# Nanobody replacements against a putative HAD hydrolase

The target is a putative HAD superfamily hydrolase from Actinomycetota, or possibly one domain of it: MIRALLFDADGVLQWPTAGAIEAFTRLGEDRPGFVKDLLAEEATTMTGQVELVEVLQTVIERYRLTVSVEELIQIWYRIELREPMLEVVAEARAAGLKTALATNQQPYRGRWMQQNLPYADYFDELCYSFELGVAKPDPAYFTQIVTRLGVAPEEAVMIDDLPENIEAARSAGLHGIVHTPADDAVTIRRALGQLDVPGF

The starting nanobody, numbered sequentially along the chain: DVQLVESGGGLVQPGGSLRLSCAASESILLFFNMAWYRQGPGEQRELVAVISKRGSTYYADSVKGRFTISRDNAKNMVYLLMSNLRPEDTAVYYCNRGRNGPWGQGTQVTVSS

This is the structural model for those sequences.
């Protein structure tokens, strides 16, 4: 029945380093609302239709930051991989499942991930929202991915740490697992087994 | 090294209610989904409820309709309102920022007649 697994990146396979969180937090000292506005503005760029550099320049000016846009963007590149979760992806492939990376990313971080992280070695499809032009939680995002994988929606499981993304995947006909970084790889293997996923 | 502090547990009769609290920081609430987990005697830790940084909620099937997770950004708090409690809800409850640790001490909930 299940023939494909879709994995979110952030919160499932990777997380920002402690240094990245500290850097954003430090930039926001004595600037009420800065971190919230920064993250909200970055979020508008996830379909690749809004220019990240332009929205970040506006935030820099609004909050009187002294860093360049380029320096700000580099904080998002500080990524730590979760190797035990990558092992789960490799196990799924070894069991004959199709695998996709299903991630909302703005173009700068997405291209950096493509160049610097090993996801091409683990996944049959790398589905960055900025390249697809559609982002989670739009159900059409999930429809595009299962079409690219050549499976029916009900043959796919989406694994994501955001409940709204899982609800959207389910509305598109996929199965879903809400998985958080506090869970370990044992937890995800158990959840996959409960859905009768081959090899789990 | 940011600590999450759980409180509000106690002994309660079946059918009763409790509200658990989790003290967090503003930056934790902006960067992370917040979750409640529980661990019963001799059991593995299990996910109970999630509230995303955008406010969407998820509940394990065993608690859906009885528990409500919420956040109060002005107070830097996350809450779990537990209603219609059952003996099988007896556990230590943990608040977590959706990363693997650190785990706090938790707060004990005991549902007993």
């Amino acid at each position: 029945m299940i023939r494909a697994l879709l994995f979110d990146a952030d919160g499932v396979l990777q997380w920002p380093t402690a240094g990245a969180i500290e850097a954003f937090t430090r930039l926001g000292e004595d600037r009420p609302g800065f971190v919230k506005d920064l993250l909200a503005e970055e979020a508008t760029t996830m379909t690749g239709q809004v220019e990240l550099v332009e929205v970040l320049q506006t935030v820099i000016e609004r909050y009187r930051l002294t860093v360049s846009v380029e320096e700000l963007i580099q904080i998002w590149y500080r990524i730590e991989l979760r190797e035990p979760m990558l092992e789960v992806v490799a196990e799924a492939r070894a069991a004959g499942l199709k695998t996709a990376l299903a991630t909302n990313q703005q173009p700068y971080r997405g291209r950096w991930m493509q160049q610097n992280l090993p996801y091409a070695d683990y996944f049959d499809e790398l589905c960055y929202s900025f390249e697809l032009g559609v982002a989670k939680p739009d159900p059409a995002y999930f429809t595009q991915i299962v079409t690219r994988l050549g499976v029916a929606p009900e043959e796919a499981v989406m694994i994501d740490d955001l409940p709204e993304n899982i609800e959207a995947a389910r509305s598109a006909g996929l199965h879903g697992i809400v998985h958080t970084p506090a869970d370990d790889a044992v937890t995800i293997r158990r959840a996959l087994g409960q859905l009768d996923v081959p090899g789990f | 090294d940011v600590q999450l502090v759980e409180s509000g547990g106690g002994l309660v009769q079946p059918g009763g209610s409790l509200r658990l609290s989790c003290a967090a920081s503003e930056s934790i609430l902006l960067f992370f989904n917040m979750a409640w987990y529980r661990q019963g005697p001799g059991e593995q830790r299990e996910l109970v409820a999630v509230i995303s940084k955008r406010g969407s909620t998820y509940y394990a099937d065993s608690v859906k309709g009885r528990f409500t997770i919420s956040r109060d950004n002005a107070k830097n708090m996350v809450y779990l309102l537990m209603s219609n409690l059952r003996p099988e809800d007896t556990a230590v409850y943990y608040c977590n920022r959706g990363r693997n640790g650190p785990w706090g001490q938790g707060t004990q909930v005991t549902v007993s007649s």

Every structure and binding outcome here comes from computer prediction, with nothing measured at the bench.

## The CDR3 and CDR2 contacts

If G98Q and R99D are applied to the binder's CDR3, predicted binding goes down, so the starting design remains the incumbent, or best so far. G98 only grazes the target, but R99 lies against target W15 and hydrogen-bonds to the P16 backbone. The variant cannot be placed reliably, perhaps because short, acidic aspartate supplies neither of arginine's contacts.

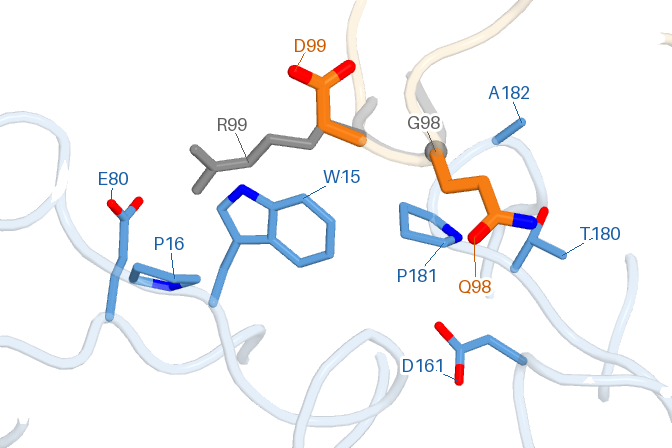
G98Q and R99D with target W15, P16 and E80, showing old side chains in gray, new ones in orange and target residues in blue. In every panel, a dashed line is a polar contact in that particular model; the text follows the consensus of the predictions, so the two can differ.

If R54N and S56H are introduced in CDR2, the computed verdict is severe impairment. R54 brushes target E164, while S56 nestles against it and forms a hydrogen bond. No dependable pose emerges. Losing a positive charge or crowding the serine's site could each be responsible.

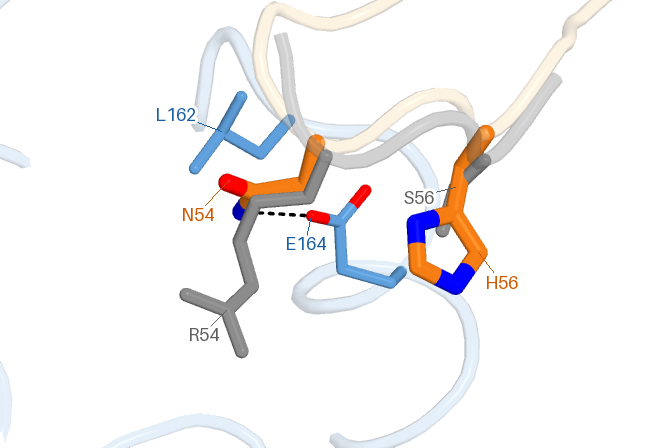
R54N and S56H with target L162 and E164.

In the S56A and R99Y variant, predicted recognition is poorer than in the incumbent. Alanine lacks the hydroxyl that serine offers target E164, and tyrosine swaps the flexible arginine at target W15 for a rigid ring. With the pose uncertain, the two effects cannot be separated.

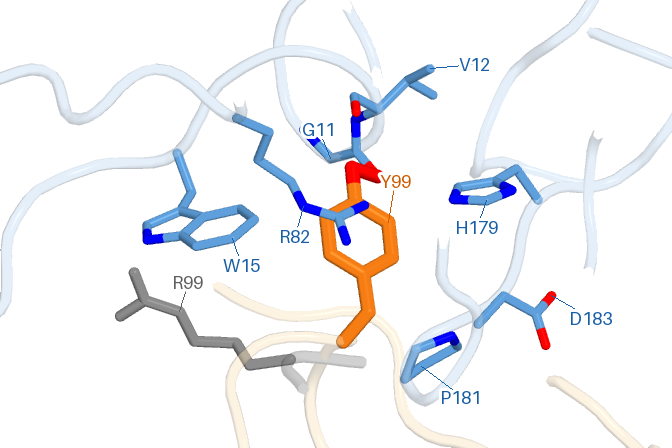
R99Y with target W15, R82 and P181.

## CDR1 and its partner loops

The variant with F31Y in CDR1 and Y58L in CDR2 is predicted to perform far worse than the incumbent, and finds no settled pose. F31 sits among target I21, F24, V35 and L39, a greasy patch that probably offers little to a hydroxyl. Leucine at 58 also removes the ring resting on target P163 and V178.

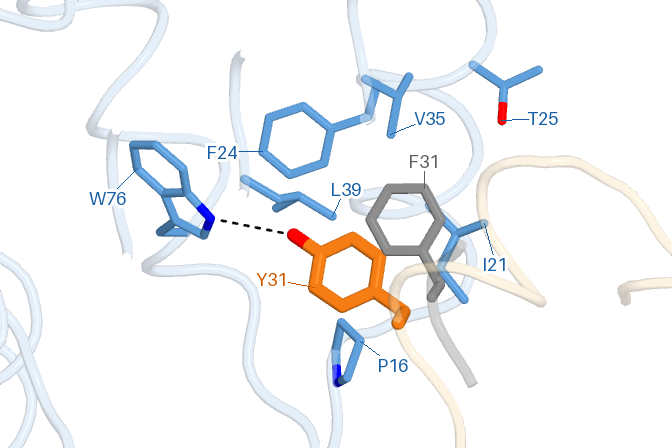
F31Y with target I21, F24, V35 and L39.

With I28V in CDR1 and G98D in CDR3, the binder is expected to bind more avidly, and this becomes the incumbent. V28 grazes target I21, where isoleucine had no steady contact, and D98 packs against target W15. The pose shifts: binder L30, F31 and F32 gain contacts with target L39, P16 and W15 respectively, although others go, including binder Y37's hydrogen bond to target T180. Aspartate may help by restricting a loop that glycine leaves flexible.

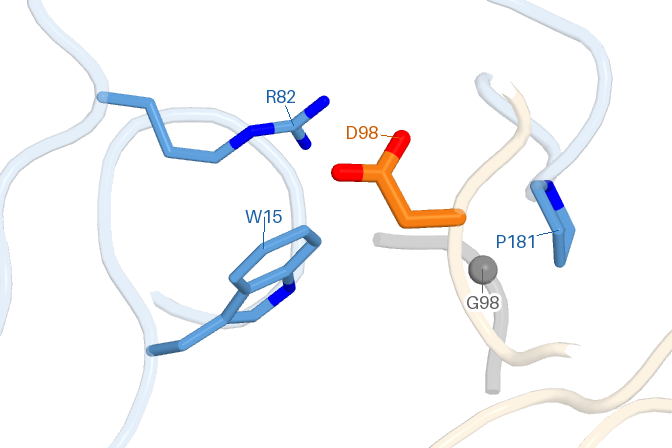
G98D with target W15, R82 and P181, the old binder laid onto the new pose.

The CDR1 variant with L30I and F32Y is predicted to bind more strongly still, and both replacements carry forward. Position 30 keeps target V35 and K36 but loses L39, while position 32 keeps I21 but leaves W15 and P16. The benefit may lie in another shift of pose, which returns binder F31 to target V35, restores the Y37 bond to target T180 and brings binder L47 against that threonine.

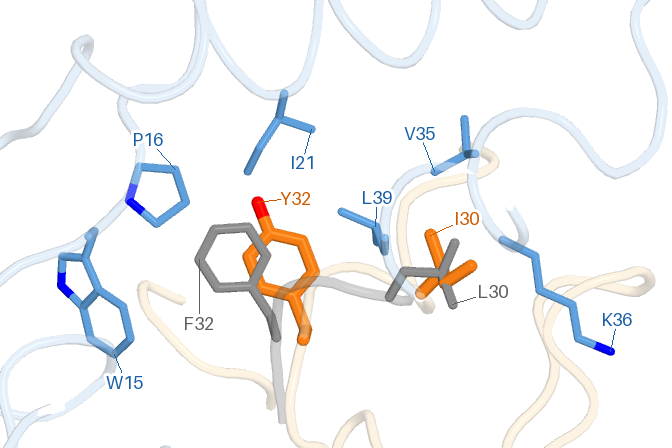
L30I and F32Y with target W15, I21, V35, K36 and L39.

## Around target E164, W15 and P181

If S56R and D98G are applied, modelled binding falls sharply and the pose becomes unreliable. Arginine looks like a natural partner for target E164, but may be too long for the place where serine bonds. Glycine also gives up the side chain that meets target W15.

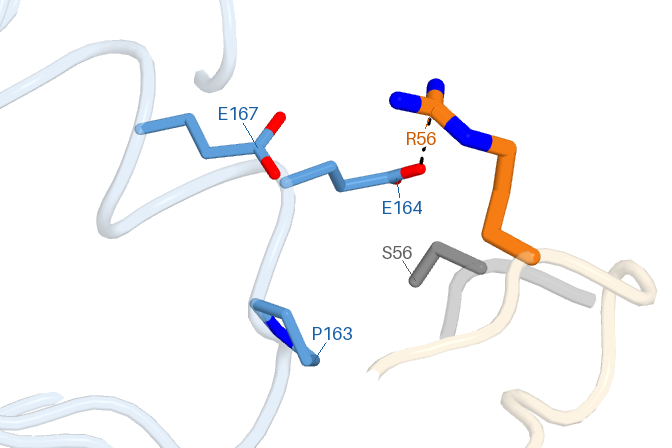
S56R with target P163, E164 and E167.

If V50A and S56A are introduced in CDR2, the predicted verdict is major impairment, with no trustworthy pose. V50 now rests on target T180, so these truncations plausibly cost both nonpolar packing there and the hydrogen bond to target E164.

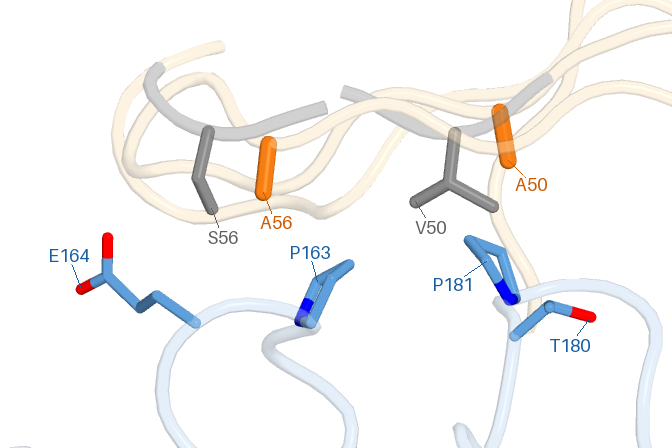
V50A and S56A with target P163, E164, T180 and P181.

In the variant with S52N in CDR2 and R99G, computed recognition is much poorer than in the incumbent. S52 only skims target L162, P163 and E164, whereas R99 now adds a salt bridge with target E80 to its W15 and P16 contacts. Losing arginine is the likelier problem, though the paired change and uncertain pose leave that open.

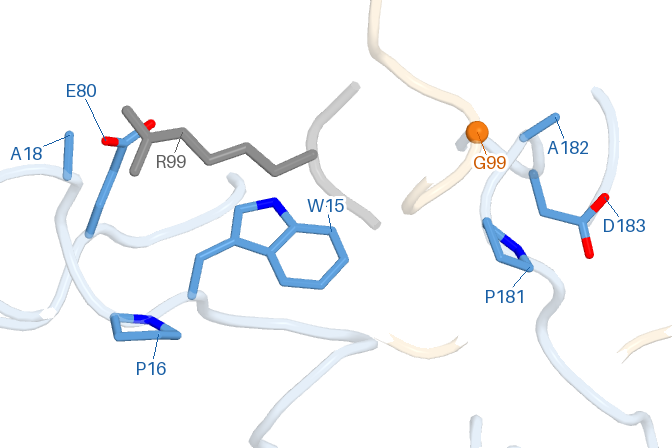
R99G with target W15, P16 and E80, the variant laid onto the earlier design's pose.

The V28I and D98G variant is predicted to perform far worse than the incumbent. Either residue at 28 just grazes target I21, which points toward position 98. Glycine relieves a like-charge approach to target D161, but hardly reaches W15. Binder Y32 also loses target I21, and binder A35 loses P181, suggesting that D98 supports the wider fit.

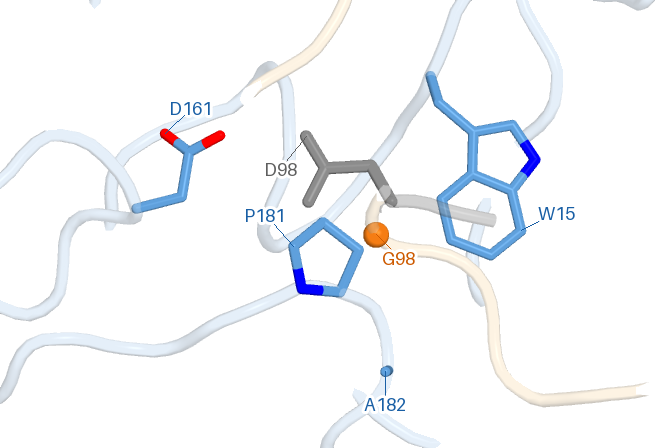
D98G with target W15, D161, P181 and A182.

With R97I and D98G in CDR3, the binder is expected to bind much less avidly. Position 97 loses its faint touch on target P181, and position 98 leaves W15. The same Y32 and A35 contacts disappear, and gains elsewhere, such as binder Y37 bonding to target D183, apparently cannot compensate. This again implicates D98G without isolating it.

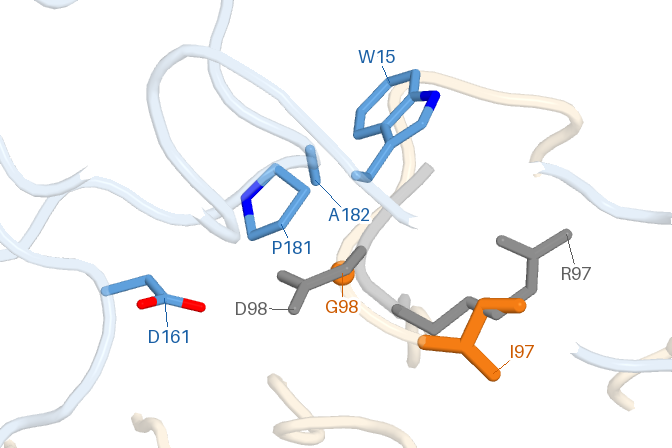
R97I and D98G with target W15, D161, P181 and A182.

## The CDR2 face and neighboring loops

The Y32F and S56V variant is predicted to bind far more weakly than the incumbent. F32 keeps target I21 and adds W15, but V56 trades the hydrogen bond to target E164 for packing on P163. Binder Y58 loses target P163 and V178, and Y37 loses its T180 bond. Despite new contacts around target P181 and A182, the CDR2 face seems to have lost its anchoring.

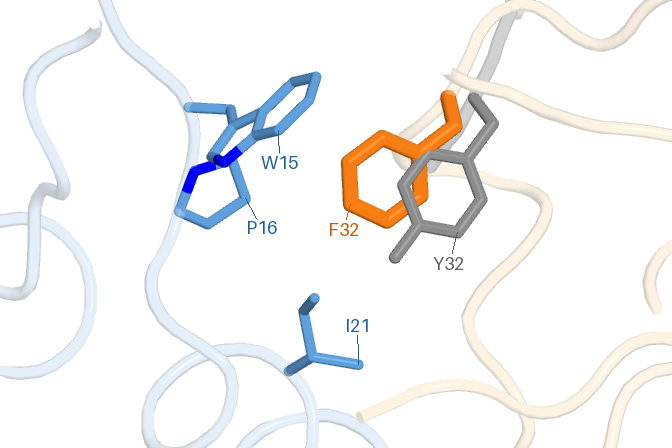
Y32F with target W15, P16 and I21.

If R54Y alone is applied, predicted binding drops steeply and no clear pose remains. R54's slight contacts with target L162 and E164 do not explain so large an effect. Its positive charge may matter near the glutamate, which would also fit the earlier variant containing R54N.

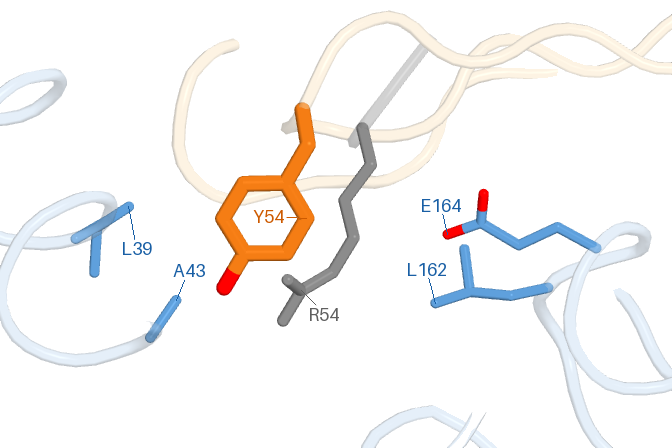
R54Y with target L39, A43, L162 and E164.

If V50N and R99Y are introduced, the computed verdict is heavy impairment, again without a reliable pose. Asparagine puts a polar amide where valine packs on target T180, and tyrosine cannot form the salt bridge to target E80. Either could contribute.

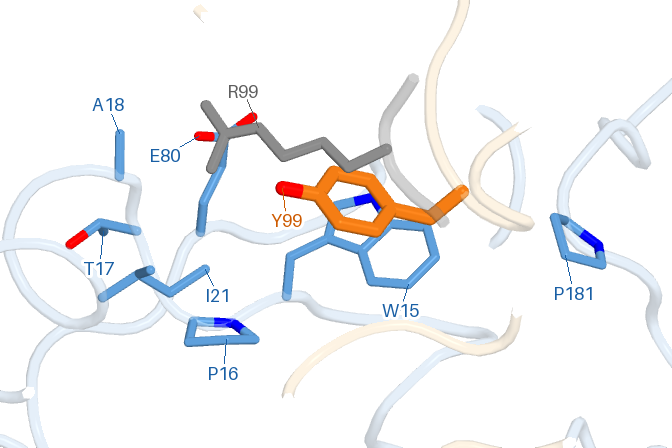
R99Y with target W15, P16 and E80, the variant laid onto the earlier design's pose.

## The nonpolar surfaces at target I21 and P181

In the CDR1 variant with F31Y and A35L, predicted recognition is far poorer than in the incumbent, and the binder cannot be placed with confidence. Tyrosine again brings a hydroxyl to the hydrophobic patch around target F24, while leucine may overfill the space where alanine meets target P181.

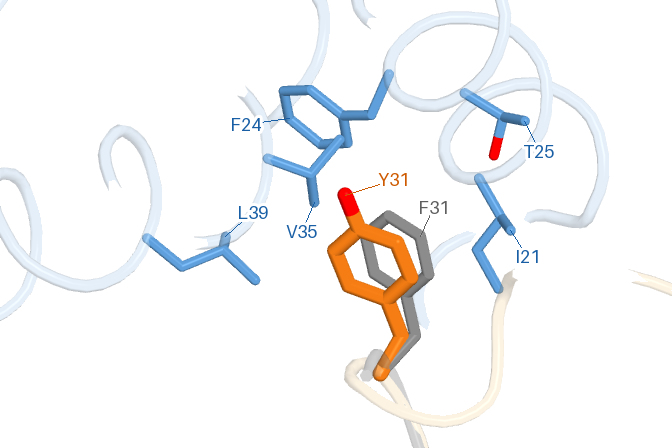
F31Y with target I21, F24, V35 and L39, the variant laid onto the earlier design's pose.

The N96L variant, changed only in CDR3, is predicted to perform better than the incumbent and replaces it. Asparagine scarcely reaches target P181 and A182, whereas leucine packs against both. A similarly sized but nonpolar side chain probably suits this proline and alanine surface better.

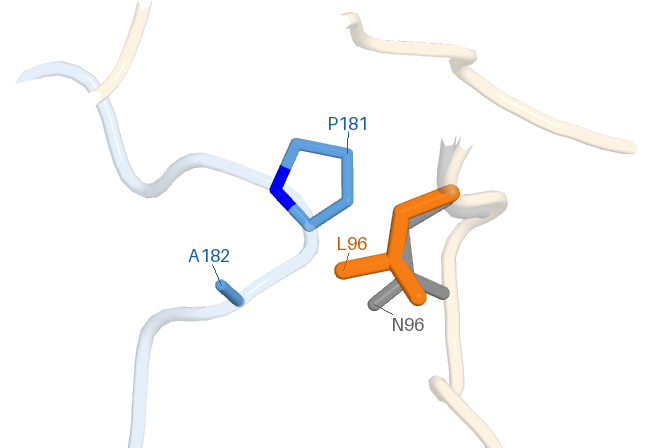
N96L with target P181 and A182.

## What the target wants

The best design carries I28V, L30I, F32Y, N96L and G98D, and is predicted to bind far better than the start, with a confidently modelled interface: DVQLVESGGGLVQPGGSLRLSCAASESVLIFYNMAWYRQGPGEQRELVAVISKRGSTYYADSVKGRFTISRDNAKNMVYLLMSNLRPEDTAVYYCLRDRNGPWGQGTQVTVSS

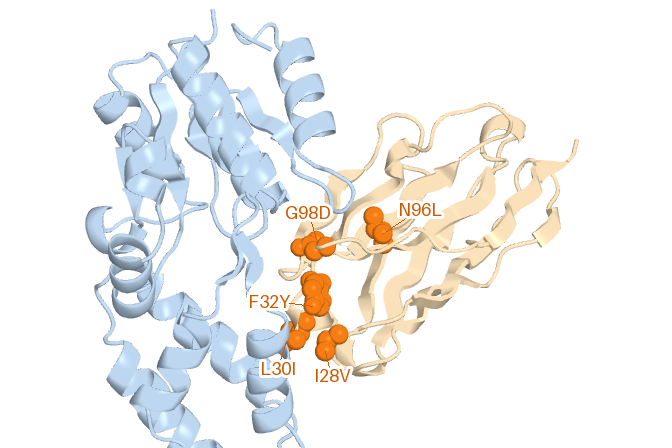
The final complex, with the target pale blue, the binder pale orange and side chains that differ from the start as orange spheres.

The predictions favor nonpolar binder side chains on two surfaces. F31 covers target I21, F24, V35 and L39, with I30 alongside on V35, K36 and L39. Across target T180 to A182, small A35 and the larger L47, V50, L96 and W103 provide packing, while Y37 hydrogen-bonds to T180 and the A182 backbone.

The acidic patches appear to want specific partners. Binder N33 hydrogen-bonds to target D161. Target E164 takes a hydrogen bond from small S56 and, in the final model, a salt bridge from R54, with binder Y58 nearby on target P163 and V178. Long, basic R99 spans target W15, P16 and E80. Aspartate is favored over glycine at binder position 98 despite lying near target D161, although its final contacts do not show why.

Avoid tyrosine at binder position 54, which lowers predicted binding on its own. The predictions also argue against replacing S56, R99 or V50, adding a hydroxyl at 31 or returning 98 to glycine, though these warnings all rest on paired replacements.